Tuning a nanobody against an HTH cro/C1-type domain-containing protein

The target, an HTH cro/C1-type domain-containing protein: MKRQVDYTWRVAELMAAAGMHNSTDLIPRLAERGIQLSRPQVYRVVHQRPERVSLQMMAALCDIFGCGVEDLITVTASDVRRKRASSAAATSPAPNVVQLNKSVRPRRARVLSDDD

The starting nanobody (VHH): EVQLVESGGGLVQAGGSLRLFCAASGFEYGIYPRAWLRQAPGKRREWVAYISPLGKALYADSVRDRFTISRDNAKNTVSLQMNSLKPEDTAIYFCAAARYGYSLRAPRESIYDHWGQGTQVTVSS

This is the structural model for those sequences.
Amino acid sequence: MKRQVDYTWRVAELMAAAGMHNSTDLIPRLAERGIQLSRPQVYRVVHQRPERVSLQMMAALCDIFGCGVEDLITVTASDVRRKRASSAAATSPAPNVVQLNKSVRPRRARVLSDDD
Amino acid sequence: EVQLVESGGGLVQAGGSLRLFCAASGFEYGIYPRAWLRQAPGKRREWVAYISPLGKALYADSVRDRFTISRDNAKNTVSLQMNSLKPEDTAIYFCAAARYGYSLRAPRESIYDHWGQGTQVTVSS
């Protein structure tokens, strides 16, 4: 039996809800809590879904936004089972592949594509 | 300094509806969990509803399906829509804010650092 796990990093959403519209707005708030980040570092924390963050960073973000850890990160997990896949509706798992591309609309693209 | 101010209370007939509002100031960048509690005459204050920073709501059993909590983070307001009101809902309603997201349970008054002055809701039969 295999487990499929993923997460959503919600710092950008919390910033928008708090009225912080530039990632650099976090720099002074983090500095007040002993965390010094450069502009590229803070951009990655906000926009580039970090694979690792320190627990100290998690605590600082909770204090800045007045939230809990479960507001910073949402976890999803499900079973991936071969027996279920063979039980007739084999296409059930397929959506995840597409959804993984999903930053919904990777590019907001008003894409012209091309029509011109 | 943090301030919470309730409004929207009043007198309403049983079966009616009322919407309460809580305006907040002084939070700077904090988008704290918020709650409504109420105190009927001669009773202890009881928790009514809770909403997380990003909008997950929880309700006391006595109001579930009749009350809806919502928040507008851009305006720093929280509201409580109260439908199908009963005389038992008569109370002073307080809004409150917690310092951190003590998430799954929000029933204890000790987690709320900031409180409004309360607004009276009276439901007549």

The site was mostly helical, with a loop at target G66 to G68. In CDR1, binder I31 lay against target L14, A17, A18 and F65 and made a backbone hydrogen bond with F65. CDR2 met target L14, C67 and D71, while CDR3 hydrogen-bonded to target D63 and E70. Numbering runs sequentially along each chain, without an antibody scheme. All structures and binding effects here were predicted, not measured.

The first mutant, L54→F in CDR2, ranked lower than the starting design, which was the initial reference. Leucine had rested against target L14, whereas phenylalanine left no reliably placed complex. The ring may have been too bulky.

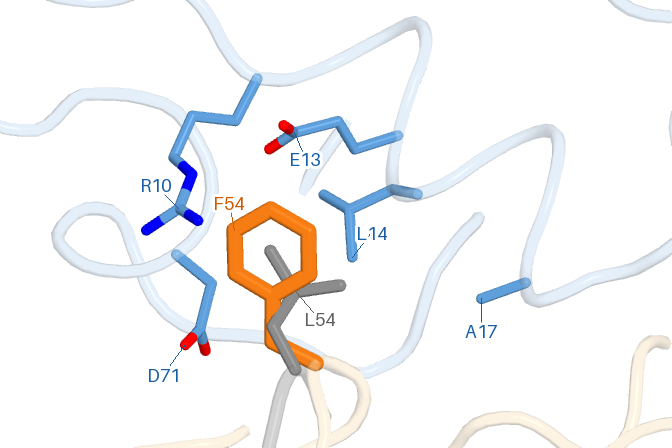
L54→F near target R10, E13, L14, A17 and D71, with the old side chain gray, the new one orange and target residues blue. Only one of the repeated predictions is pictured each time, with dashes for its possible hydrogen bonds; the description keeps to bonds found in a majority of the models.

With Y29→P in CDR1, the modelled interface deteriorated. Tyrosine had lain against target M20 and R29, and the mutant's binding position was uncertain. Proline removes a backbone NH as well as the aromatic surface, so it may have distorted the loop.

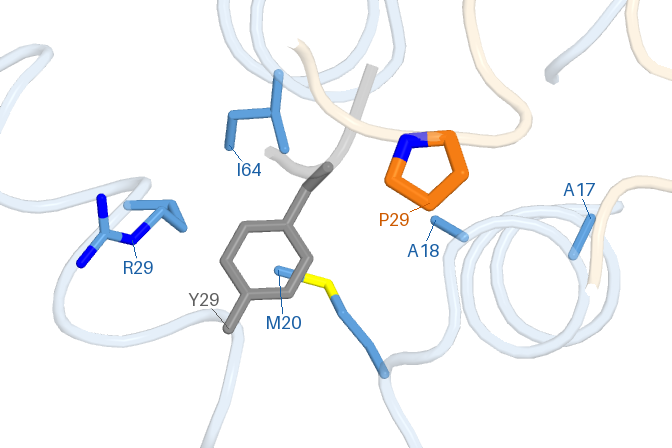
Y29→P overlaid on the earlier pose, near target M20 and R29.

Y100→L in CDR3 ranked about the same, and the reference stayed. Tyrosine had touched and hydrogen-bonded to target D63, while leucine only grazed target C62, G66 and C67. The binder shifted and its Y32 reached target F65, perhaps offsetting the loss.

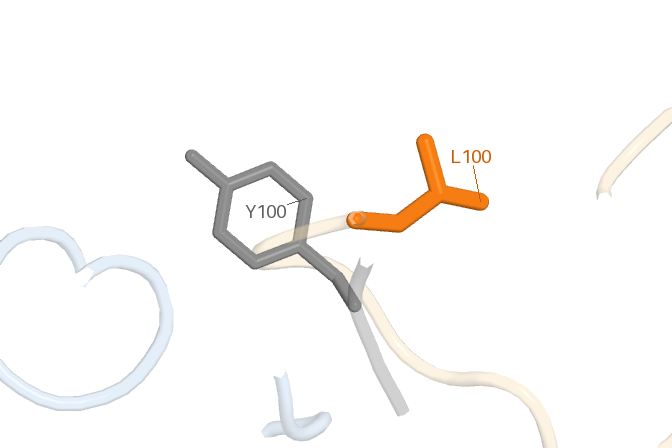
Y100→L, with the old binder overlaid on the new pose.

Y29→N improved the modelled interface and became the reference. Where tyrosine had leaned on target M20 and R29, asparagine hydrogen-bonded to R29, its amide oxygen being a natural partner for arginine. As the binder moved, its R99 gained a salt bridge to target D63 and its S103 a backbone hydrogen bond to target E70. These apparently outweighed losing binder E28's salt bridge to target R29 and binder I31's packing against target F65.

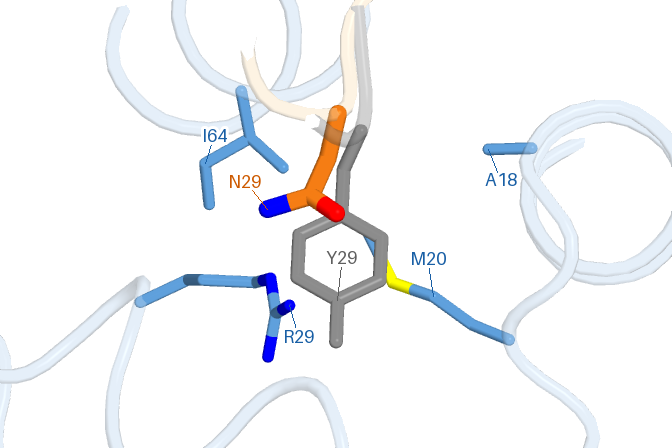
Y29→N beside target A18, M20, R29 and I64.

N29→W was expected to reduce affinity. Tryptophan spread over target A18, M20, R29 and I64 but gave up the hydrogen bond to R29. The binder also moved, breaking the backbone bond between its I31 and target F65. Extra surface seemed a poor trade for those bonds.

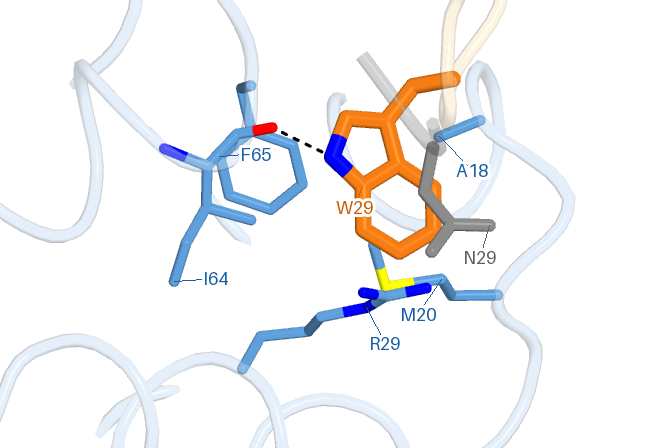
N29→W among target A18, M20, R29, I64 and F65.

The L54→H mutant ranked far lower. In the reference, leucine nestled against target R10, E13 and L14, but histidine gave no dependable arrangement. A polar ring probably suited the hydrocarbon parts of those side chains poorly.

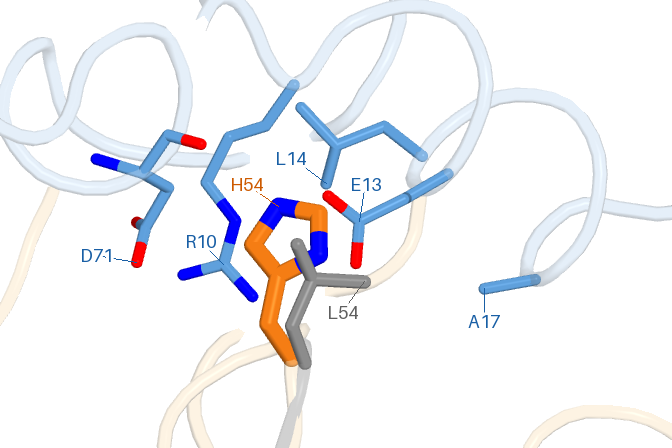
L54→H overlaid on the earlier pose, near target R10, E13 and L14.

After Y50→F in CDR2, the modelled interaction got weaker. Tyrosine had only brushed target E70, and phenylalanine made no consistent contact. The binder repositioned and picked up CDR1 contacts, including its E28 salt bridge to target R29, but lost the hydrogen bonds from its I31 to target F65 and its Y100 to target D63. The hydroxyl may have helped indirectly by setting the binder's orientation.

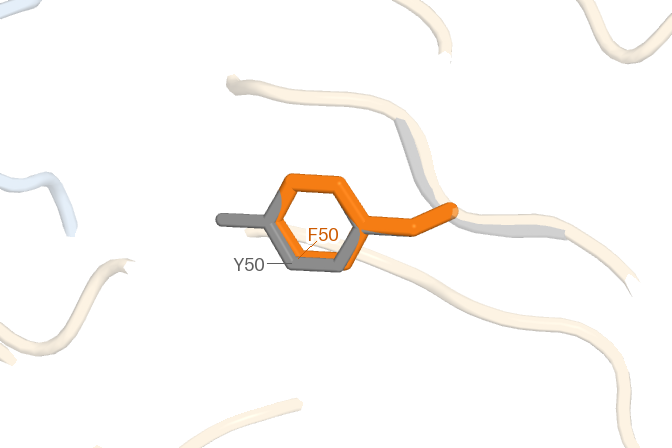
Y50→F, with the old binder overlaid on the new pose.

P53→A in CDR2 was predicted to stabilize the complex, and it was carried forward. Proline had sat against target C67 and D71. Alanine stayed against D71 and hydrogen-bonded to it through the backbone, presumably using the NH that proline lacks. In the adjusted pose, binder S52 and the L54 backbone also bonded to target D71, and binder Y32 paired backbones with target G66.

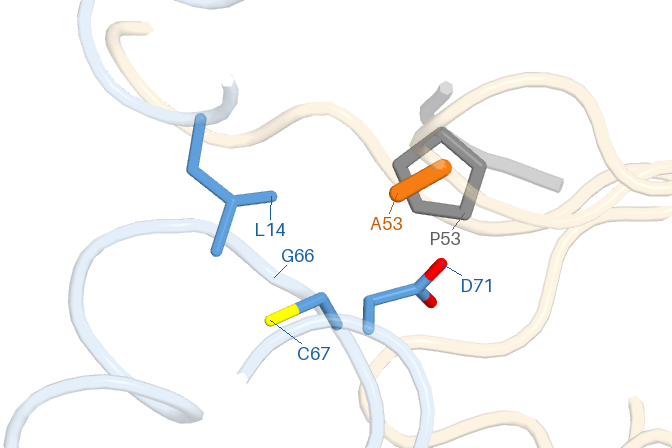
P53→A beside target L14, G66, C67 and D71.

K56→D, also in CDR2, was expected to reduce affinity sharply. Lysine had no regular partner on the target, and the mutant could not be placed reliably, so direct contacts did not explain the result. An added negative charge may have been unwelcome at a site with several acidic residues.

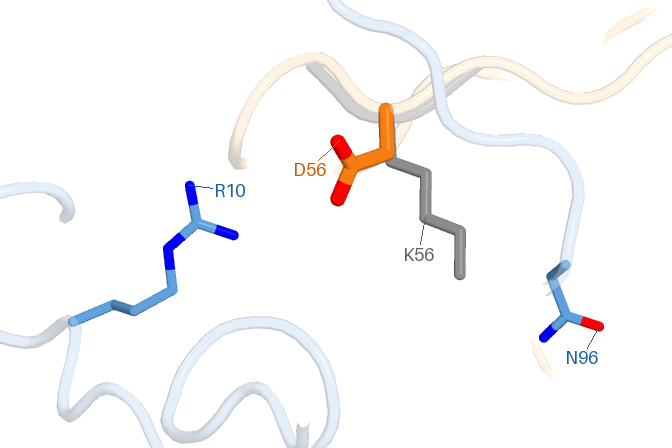
K56→D overlaid on the earlier pose, with target R10 and N96.

With G101→T in CDR3, the modelled interface deteriorated badly. Glycine had skimmed target G68 and E70, and threonine held neither. The binder shifted, gaining some CDR1 packing but losing the hydrogen bonds from its N29 to target R29 and its I31 to target F65. The loop may have needed glycine's small size or backbone freedom.

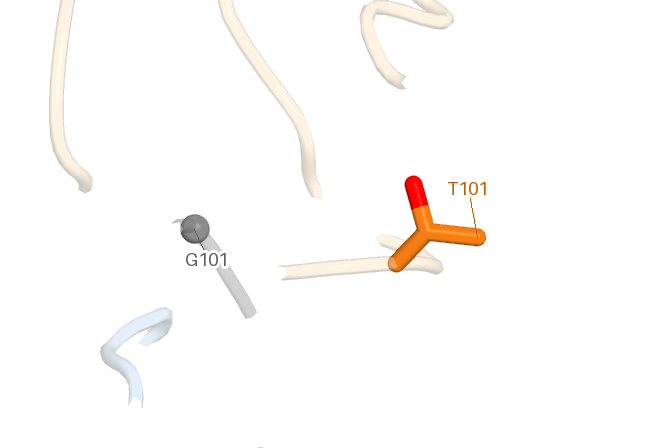
G101→T, with the old binder overlaid on the new pose.

The neighbouring swap, Y102→R, ranked far lower. Both side chains met target E70 only marginally, and arginine formed no salt bridge with it. The likelier cause lay in the altered pose. Although binder E28 paired with target R33, the backbone bonds from binder I31 and Y32 to target F65 and G66 disappeared.

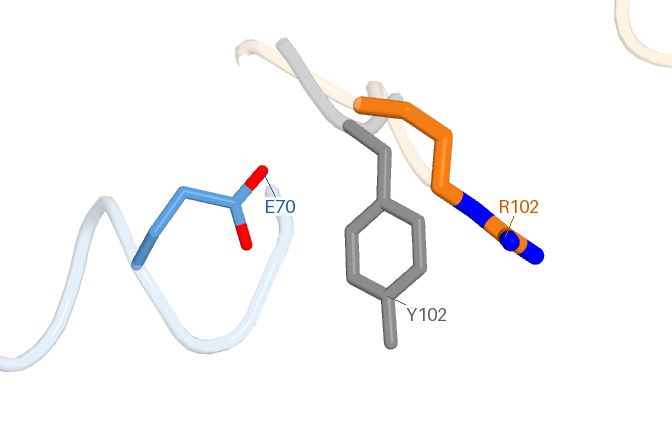
Y102→R near target E70.

R99→E in CDR3 was predicted to destabilize the complex greatly. Despite sitting near the like-charged target R33, arginine had made a salt bridge to target D63, a hydrogen bond to that residue's backbone and a backbone pairing with target C67. Glutamate yielded no trustworthy pose, plausibly because D63 now repelled it.

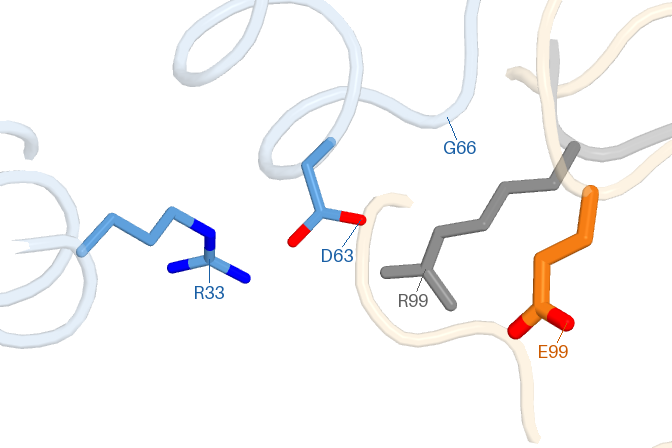
R99→E overlaid on the earlier pose, near target R33, D63 and G66.

Y102→S made the modelled interaction stronger and joined the reference. Serine, like tyrosine, hardly reached target E70. The gains were elsewhere, as binder A53 settled against target C67 and binder Y100 formed a backbone bond with target G68. A small residue may have let CDR3 seat in a way that tyrosine and arginine did not.

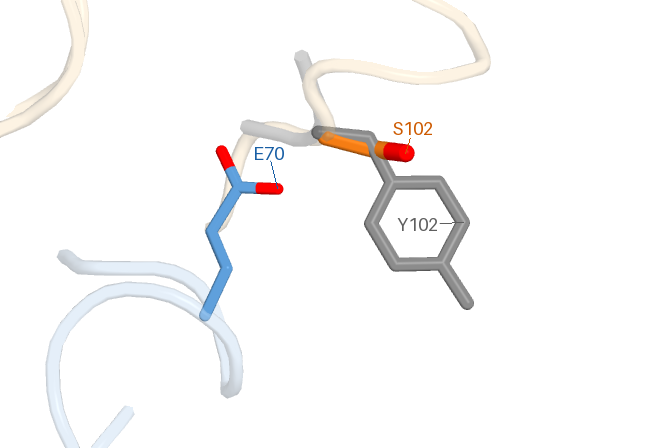
Y102→S near target E70.

With N29→I, the modelled interaction got much weaker. Asparagine had by now been touching target M20 as well as bonding to target R29, whereas isoleucine pressed against target A18, R29 and I64. Binder E28 regained its salt bridge to target R29, but binder I31 and Y32 lost their backbone bonds to the target. Branching close to the main chain may have pushed CDR1 out of register.

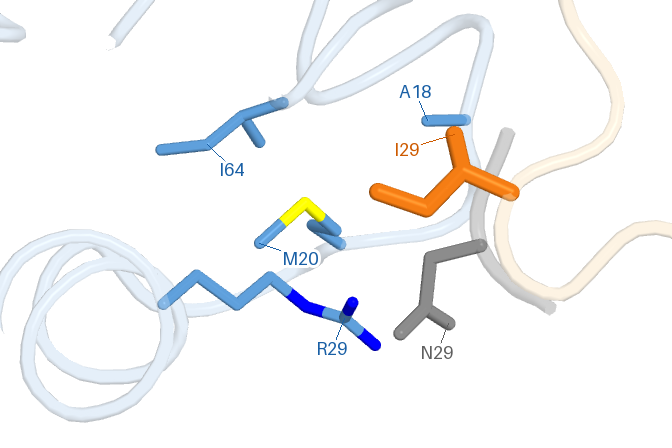
N29→I beside target A18, M20, R29 and I64.

N29→F ranked lower than the reference. Phenylalanine covered target M20 and R29 without the hydrogen bond, and binder A53 slipped away from target C67. The CDR1 backbone bonds survived, which might explain why it cost less than isoleucine.

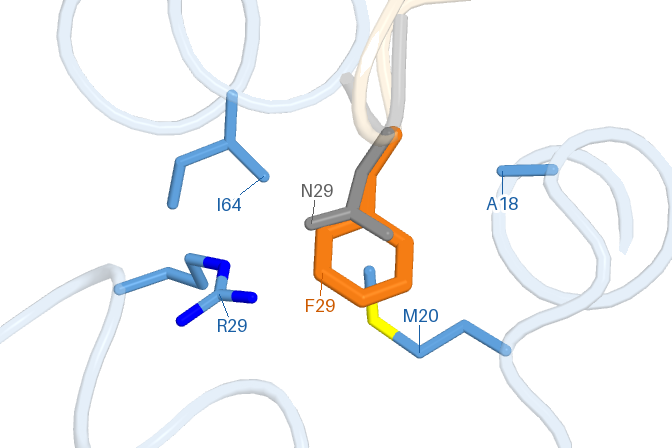
N29→F beside target A18, M20, R29 and I64.

P33→A in CDR1 was expected to enhance affinity and was kept. Proline had lightly touched target G66 and C67, and alanine grazed only G66. Binder R99 gained packing against target D63, but binder Y32 and A53 lost some packing and binder S52 lost its bond to target D71. These mixed changes did not clearly explain the gain.

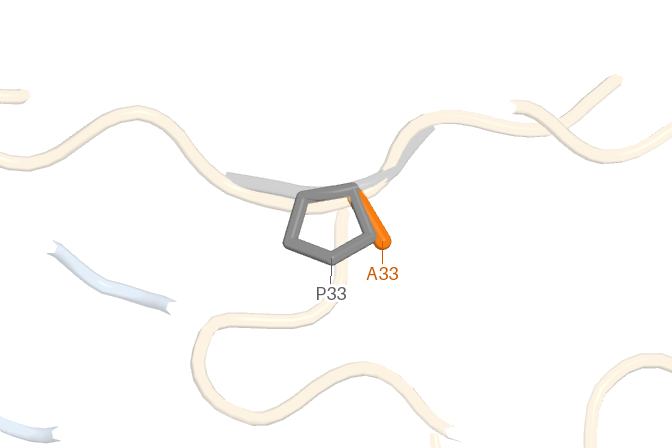
P33→A, with the old binder overlaid on the new pose.

The best design overall combined Y29→N, P33→A, P53→A and Y102→S. It ranked far higher than the start, and its interface was predicted with confidence.

Its sequence: EVQLVESGGGLVQAGGSLRLFCAASGFENGIYARAWLRQAPGKRREWVAYISALGKALYADSVRDRFTISRDNAKNTVSLQMNSLKPEDTAIYFCAAARYGSSLRAPRESIYDHWGQGTQVTVSS

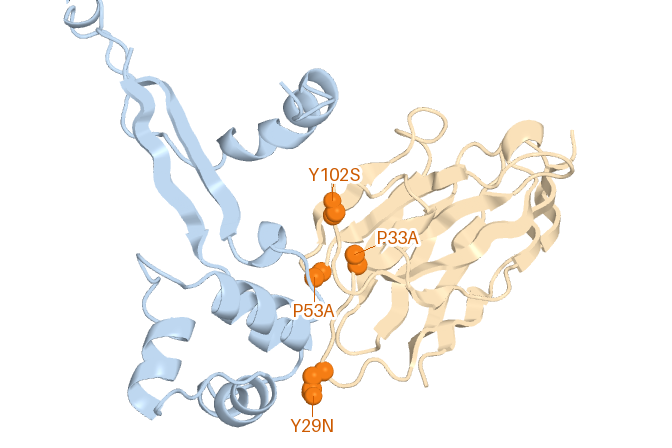
The final complex, with the target pale blue, the binder pale orange and the side chains changed from the start as orange spheres.

The predictions favored aliphatic side chains against the target helix spanning E13 to A18, with binder I31 on L14, A17 and A18, and binder L54 on E13, L14 and nearby R10. Framework N73 also touched target A17. Around this patch they favored a compact polar residue at binder position 29 to bond with target R29, and backbone pairing of binder I31 and Y32 with target F65 and G66. CDR3 served the acidic side, with positively charged R99 and the more replaceable Y100 on target D63, and the S103 hydroxyl on target E70.

Small residues were preferred at the binder's supporting positions: alanine over proline at 33 and 53, glycine at 101 and serine at 102. The predictions went against rings at 54, proline or bulky hydrophobic residues at 29, acids at 56 and 99, and removing the Y50 hydroxyl. Every mutant seen to lose the backbone bond between binder I31 and target F65 ranked lower, whatever contacts it gained.